# Reshaping a helical minibinder against a TOBE domain protein

The target was a TOBE domain-containing protein from the Thermococcaceae, and the sequence used may represent a single domain of it.

Target sequence: TPEEVYEKPKNTFVAGFIGTPPMNFIEGTVREDGFIDFGEFKLKLLPDQFEVLQEANMIGKTIIFGIRPEDIYDAMFAQIKIPGENMARAKVDIVENLGGEKIVHLRIGEITFQAKFTGESKVKEGQEIDVVFDMKRAHVFKKENGEAVF

Starting binder, 71 residues: LHELRMTIAAYKAVIARLKAELEAVLKAGPGSKLARIQIKQDRHQIRIFEHMLKGLEEMLAEAERRQHHHH

A model of the two together, with the target as the first chain:
């Protein structure tokens, strides 16, 4: 369906043009214990995501993790709680205030990414916050050619 | 074979756009914190897309060799 095409893009080109700001891309390694290891933090794959990666022989491989800024939430001020949440502690580098929403530039060690929070979030530059990655909306691409695994 | 060529062209266009954005930020002066973050992000994305493009081009070259081998 159209929703499935939008939710599960086939390659990084399509993902890179959808959304404003565009999708975050972060290199990680798939571990046999079901985590994606980014060095400075890790995220737990959902069981079906892990199964797909196993079937694709991606365990132990470096992959590109994709997630849209709107699918990363401020854990403290989120209006919606997502069961099975994956959280990480990130430093707020810059907040771009757009009235009804904020584009927040975040950093964990050397890894940078963007999140789009609701205007009710009260994050400030320099603050360390907990963010939630909505793994139900996450994507994984093969590093070698951008082919989507999920 | 046509779809692979189109995908390669699309990747090249994305890379060109990112490089143009990076050049514009650098020309305007990378003194601001936002500019430094944008530079880092653009360089990261360019590196990722160029690596994937290389893989796609290798796939195209192999496919073209097989086509010439079979006439």
């Amino acid at each position: 369906t159209p929703e499935e095409v939008y939710e599960k893009p086939k390659n990084t080109f399509v993902a890179g043009f959808i959304g404003t700001p565009p999708m975050n891309f972060i290199e990680g390694t798939v571990r046999e214990d079901g985590f994606i290891d980014f060095g400075e933090f890790k995220l737990k794959l959902l069981p079906d995501q892990f199964e797909v990666l196993q079937e694709a022989n991606m365990i132990g491989k470096t992959i590109i993790f994709g997630i849209r800024p709107e699918d990363i939430y401020d854990a403290m001020f989120a209006q919606i709680k997502i069961p099975g949440e994956n959280m990480a502690r990130a430093k707020v580098d810059i907040v771009e205030n757009l009235g009804g929403e904020k584009i927040v530039h975040l950093r964990i060690g050397e890894i940078t990414f963007q999140a789009k929070f609701t205007g009710e979030s009260k994050v400030k530059e320099g603050q360390e916050i907990d963010v939630v990655f909505d793994m139900k909306r996450a994507h994984v691409f093969k590093k070698e050619n951008g082919e989507a695994v999920f | 074979l046509h779809e692979l060529r189109m995908t390669i062209a699309a990747y090249k266009a994305v890379i060109a756009r990112l490089k143009a954005e990076l050049e514009a930020v650098l020309k305007a002066g990378p003194g601001s914190k936002l500019a430094r973050i944008q530079i880092k992000q653009d360089r990261h994305q360019i590196r990722i897309f160029e690596h994937m493009l290389k893989g796609l081009e290798e796939m195209l070259a192999e496919a073209e060799r097989r086509q010439h081998h079979h006439h």

The site on the target combined a helix bearing F13, V14 and F17, strands bearing F25, E27, I64, D93, I94 and Q114, and loops that included the stretch from K142 to G146. The starting binder laid its first helix against the target's F13 and F17, while its second helix ran across the site from I94 to N145.

Each step made one or more replacements in the parent, meaning the best design up to that point. Every structure and binding effect described here was computed, not measured.

## The second helix along the target's strands and loop

In step 1, the binder with M52E was predicted to bind the target less avidly than the parent. M52, on the second helix, had nestled against the target's T12, I64, N145 and G146, whereas the glutamate variant could not be placed reliably. Burying a charge where a flexible, nonpolar side chain had sat was probably costly.

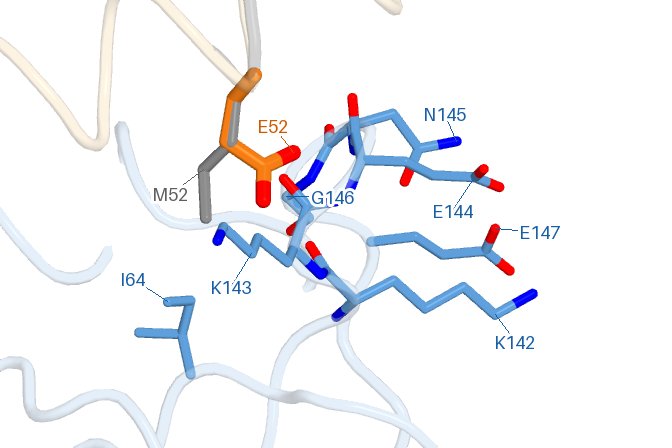
M52E laid onto the parent's pose, with the old side chain in gray, the new one in orange, and target residues I64 and K142 to E147 in blue. Throughout, dashed lines are the polar contacts of just the one model drawn; the text counts only contacts that most of the models share.

Step 2 introduced I48W, and the prediction was looser binding. One helical turn from M52, the binder's I48 had rested on the target's I64. With tryptophan, no dependable binding arrangement emerged, which suggested that the double ring was too bulky for the space.

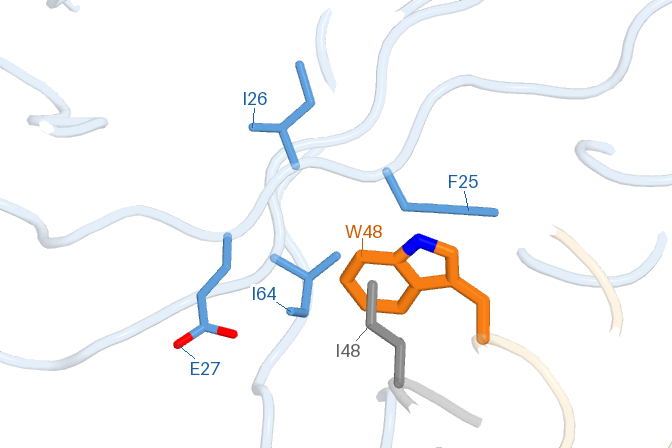
I48W beside target residues F25, I26, E27 and I64.

In step 3, the computed consequence of H44Y was strengthened binding. Histidine at this second-helix position had formed a hydrogen bond to the backbone of the target's F25, and tyrosine bonded to the backbone of E27 instead. Exposed backbone on a strand offers polar partners, and the longer tyrosine may have reached one with better geometry. H44Y was carried forward.

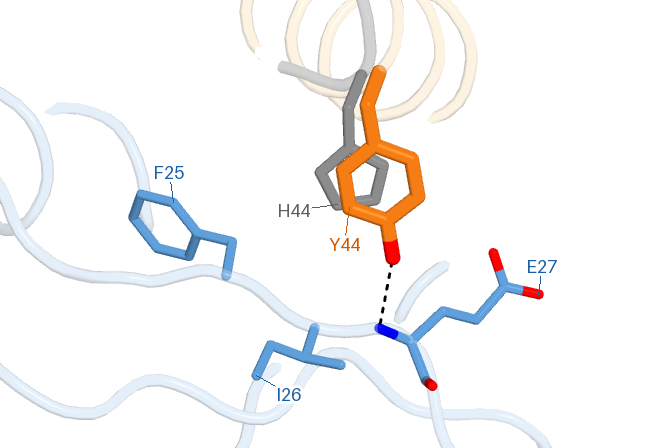
H44Y next to target residues F25, I26 and E27.

With H51W in step 4, the binder's modelled hold on the target loosened. H51, on the second helix, had lain against K143 in the target's loop. Although tryptophan can stack on a lysine chain, this variant had no well-defined position on the target, so the cause remained uncertain.

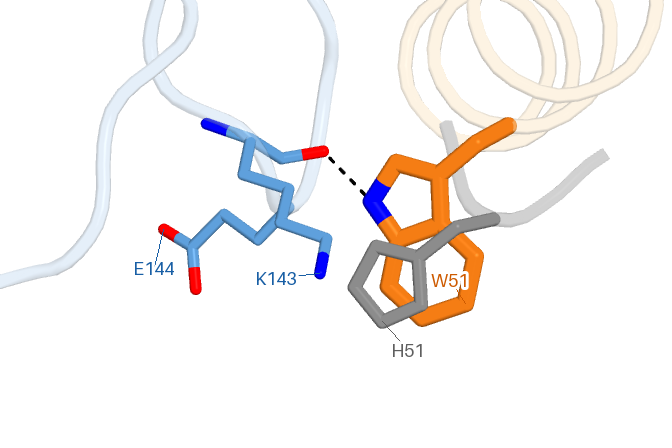
H51W near target residues K143 and E144.

## The target's phenylalanines and the neighboring strand

In step 5 the binder took on Y11S, K40Y and F49Q, and its predicted engagement with the target was impaired. On the first helix, serine 11 still touched the target's F13, as tyrosine had. On the second, tyrosine 40 kept a hydrogen bond to the backbone of the target's E110 and leaned on T112, but gave up lysine's salt bridge to E110. Glutamine 49 settled against the target's F13, where phenylalanine had only grazed F13 and F25.

Elsewhere, the binder's T7 and L56 also reached the target's F13, and its Q45 bonded to the backbone of F25. The lost salt bridge may have outweighed these gains, but the three replacements were not tested separately.

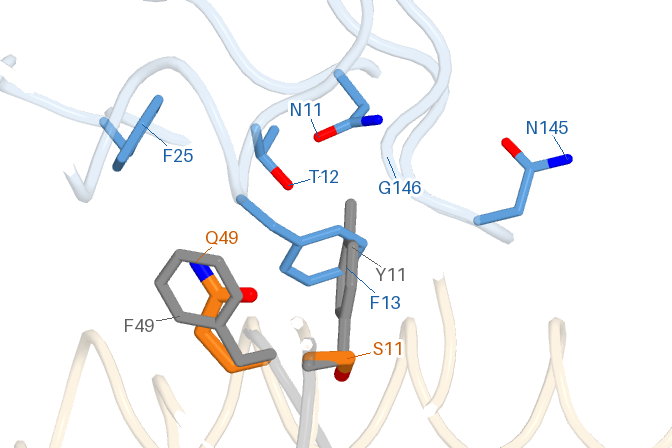
F49Q and Y11S among target residues including T12, F13, F25 and N145.

In step 6, the binder with Y44A was expected to bind less avidly than the parent. Alanine's methyl group could not reproduce tyrosine's hydrogen bond to the backbone of the target's E27, and the variant found no convincing placement. This supported the idea that tyrosine's reach and hydroxyl group were useful.

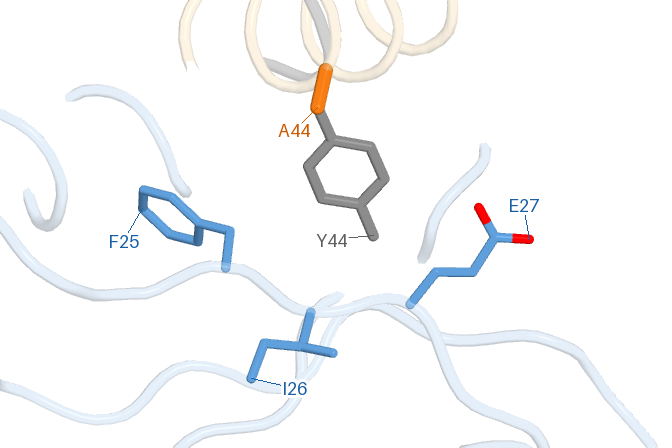
Y44A facing target residues F25, I26 and E27.

Introducing Y11N in step 7 led to tighter predicted binding. The tyrosine had pressed against the target's F13, while asparagine made no lasting contact. However, the binder's A10 now met the target's V14, and its Q45 gained a hydrogen bond to the backbone of the target's F25. The benefit may therefore have been indirect, arising from how the helices settled. Y11N joined H44Y in the parent.

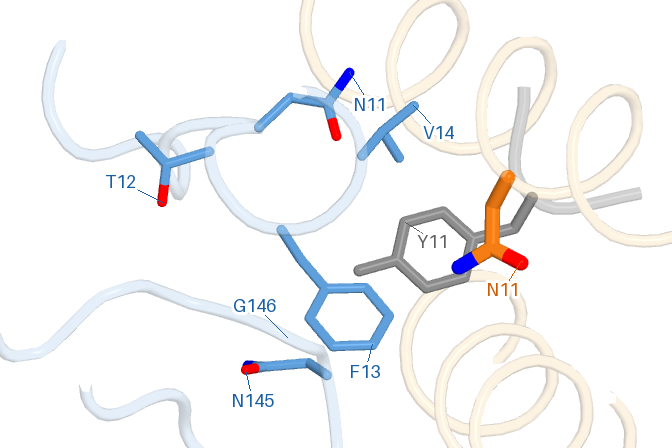
Y11N with the target's N11 to V14, N145 and G146.

## The rim of the interface

The modelled consequence of E57K in step 8 was essentially preserved binding. Neither glutamate nor lysine at this second-helix position engaged the target consistently, which probably explained why reversing the charge mattered so little. The parent kept E57.

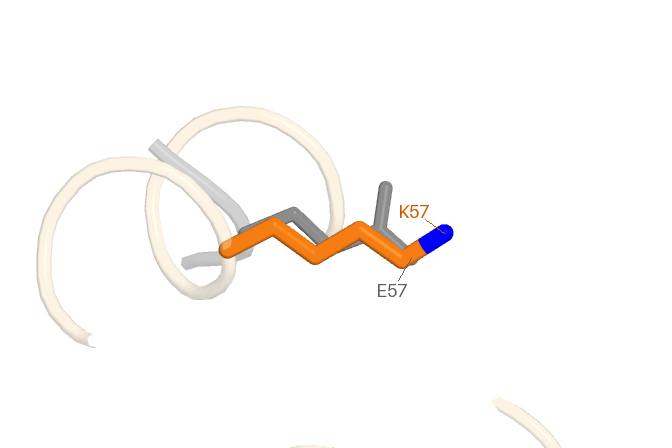
E57K, with no target residue near enough to be drawn.

With E3H, T7Q and H51R in step 9, the computed hold on the target loosened sharply. On the first helix, histidine 3 brushed the target's K10 where glutamate had made no stable contact, and glutamine 7 lost threonine's faint touch on the target's N11. Arginine 51 stayed against the target's K143 and formed a salt bridge with E27, but also brought its positive charge close to that of K143. The binder's Q41 switched its hydrogen bond from the target's T112 to Q114. Charge repulsion was a plausible contributor, although no single replacement could be blamed.

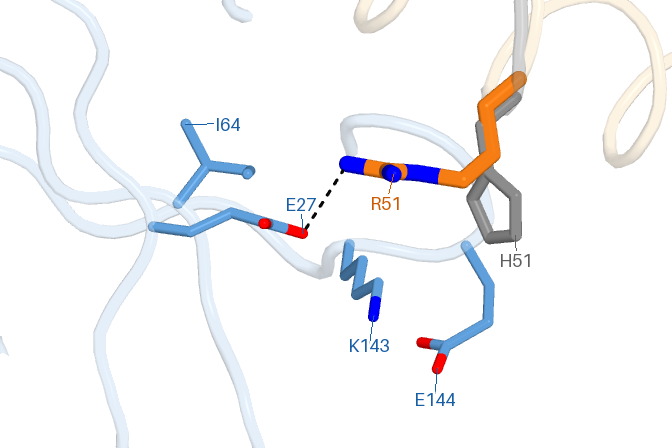
H51R amid target residues E27, I64, K143 and E144.

When the binder took on L4F in step 10, its expected engagement was severely impaired. Neither side chain, near the start of the first helix, made a persistent contact with the target. The binder's distant Q41 lost its hydrogen bond to the target's T112, but the contacts did not account for so large an effect.

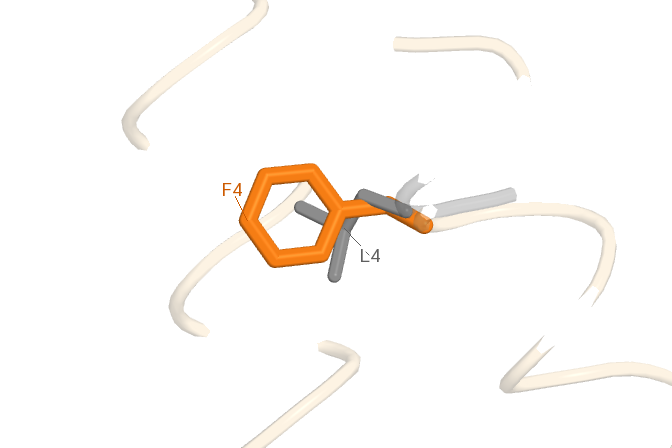
L4F, with no target residue within drawing range.

## Along the second helix to the loop at N145

In step 11, the binder with M52H was predicted to bind far less avidly than the parent. Methionine had fitted among the target's F13, I64, N145 and G146, and the histidine variant could not be positioned with any certainty. Like glutamate, the rigid, polar ring seemed a poor match for a niche lined partly by hydrophobic side chains.

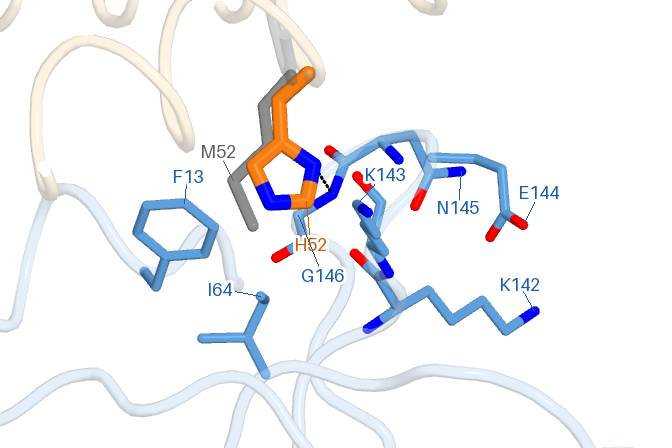
M52H with target residues F13, I64 and K142 to G146.

Step 12 introduced Y44W, and looser binding was computed. Tryptophan lay against the target's E27 and bonded to the backbone of F25, giving up tyrosine's bond to the E27 backbone. The binder's F49 gained contact with the target's V14, but its A10 lost that contact, and its Q41 and Q45 lost their hydrogen bonds to the target's T112 and F25. The larger ring apparently shifted how the binder sat.

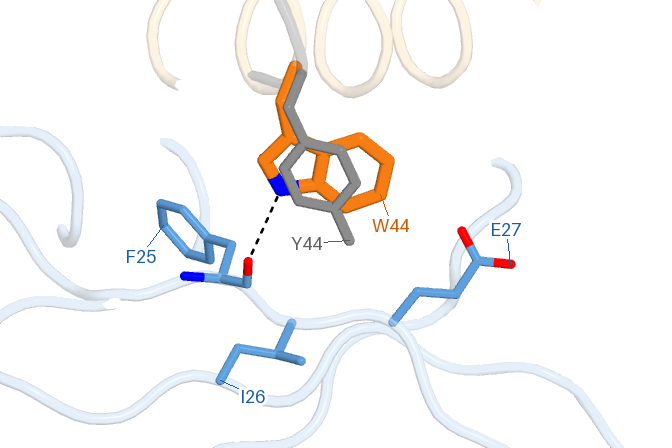
Y44W alongside target residues F25, I26 and E27.

In step 13, the predicted consequence of L1N, Q45N and M59E was greatly strengthened binding. Position 1, at the binder's tip, had no regular partner before or after. On the second helix, asparagine 45 only skimmed the target's F25, where glutamine had both packed and bonded to the backbone. Glutamate 59 retained methionine's contact with the target's N145 and added a hydrogen bond to it. A carboxylate suits an asparagine's amide, making this an attractive explanation, but the gain belonged to the three replacements together. All were carried forward.

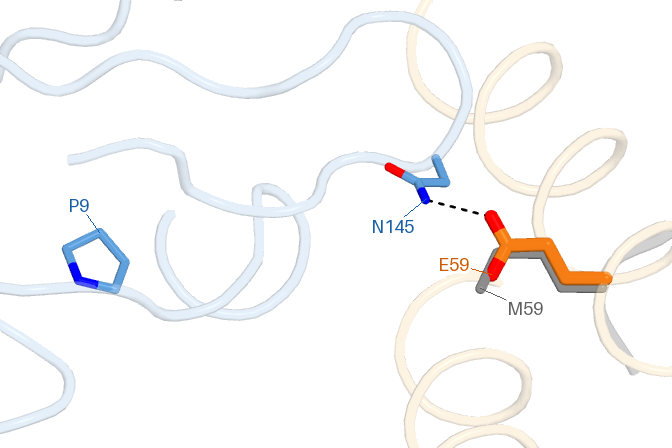
M59E near target residues P9 and N145.

## Around the target's helix

With N11F in step 14, the binder's modelled hold was about unchanged. In this parent, the binder's N11 had come to rest on the target's F13. Phenylalanine touched both F13 and V14 of the target, while the binder's F49 lost its contact with F25. The gain and loss may have offset each other, and asparagine stayed.

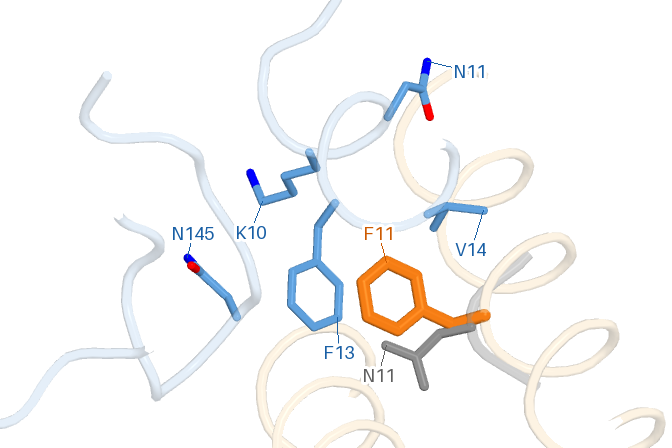
The binder's N11F with the target's K10, N11, F13, V14 and N145.

In step 15 the binder took on M52Y, and its computed engagement was badly impaired. Methionine had been tucked against the target's I64, K143, N145 and G146, whereas tyrosine yielded no trustworthy complex. Together with the glutamate and histidine results, this pointed to a need for a side chain both pliable and nonpolar.

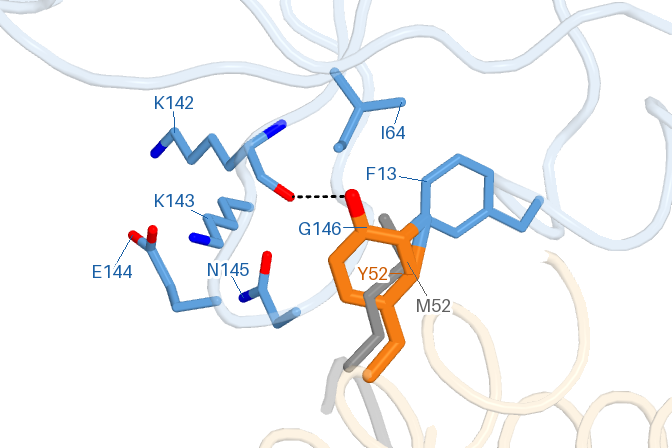
M52Y among target residues F13, I64 and K142 to G146.

In step 16, the binder with F49T was expected to bind more avidly than the parent. Phenylalanine had contacted the target's F13 and F25, and threonine kept only F13. Meanwhile, the binder's Y44 gained both packing and a backbone hydrogen bond with the target's F25, and its Q41 bonded to the target's Q114. Threonine may have left room for the second helix to seat more favorably. F49T was retained.

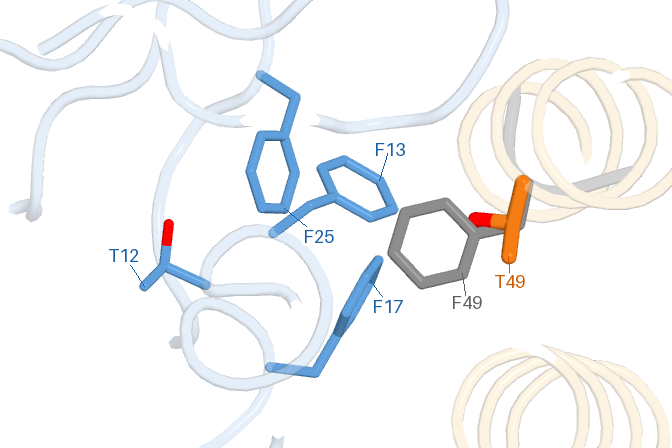
F49T beside target residues T12, F13, F17 and F25.

Introducing M6K, N11F and G55R in step 17 gave much looser predicted binding. In the parent, M6 had no steady partner, the binder's N11 lay on the target's V14, and G55 lightly touched the target's E144. The variant's placement was too uncertain to reveal new contacts. Since N11F alone had been neutral in an earlier parent, suspicion fell on the others. Arginine might have crowded the target's loop where glycine had fitted, but this was not isolated.

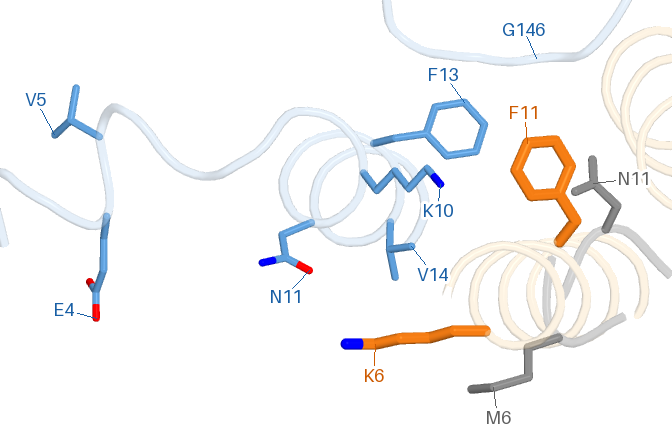
N11F and M6K with target residues including K10, N11, F13 and V14.

## The interface as a whole

The best design came from step 16. It carried L1N, Y11N, H44Y, Q45N, F49T and M59E, had a confidently modelled interface, and was predicted to bind far better than the starting binder.

Final sequence: NHELRMTIAANKAVIARLKAELEAVLKAGPGSKLARIQIKQDRYNIRITEHMLKGLEEELAEAERRQHHHH

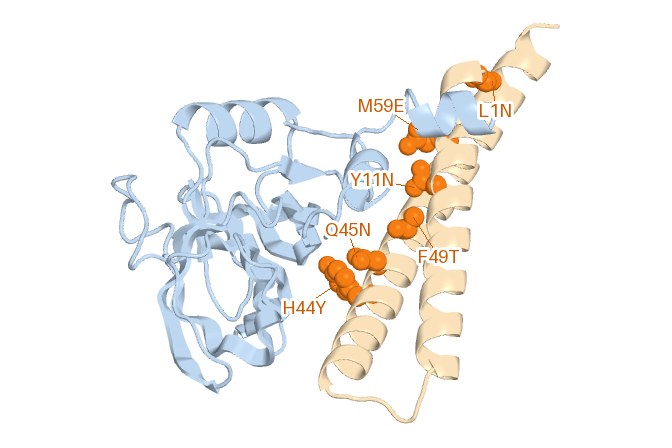
The whole final complex, with the target in pale blue, the binder in pale orange, and side chains that differ from the start as orange spheres.

The predictions favored a nonpolar center of modest bulk. The binder's I48 and flexible M52 together covered the target's F13, F25, I64 and adjoining loop, with a small threonine at 49 beside them. The binder's A10, V14 and L18 covered the target's V14 and F17, and its L34 and I37 met I94, although these positions were never varied. At binder position 11, asparagine was preferred to tyrosine, and phenylalanine offered nothing more.

Around that center, the predictions favored well-matched polar groups, most clearly a tyrosine at 44 reaching the backbone of the target's F25 and E27. The best design also paired its K33 and K40 with the target's D93 and E110, its H51 with K143, and its E59 with N145. The predictions argued against charged or ring-shaped side chains at 52, tryptophan at 44, 48 or 51, alanine at 44 and phenylalanine at 4. More tentatively, because the evidence came from combined replacements, they discouraged removing the lysine at 40 or placing arginine at 51 or 55.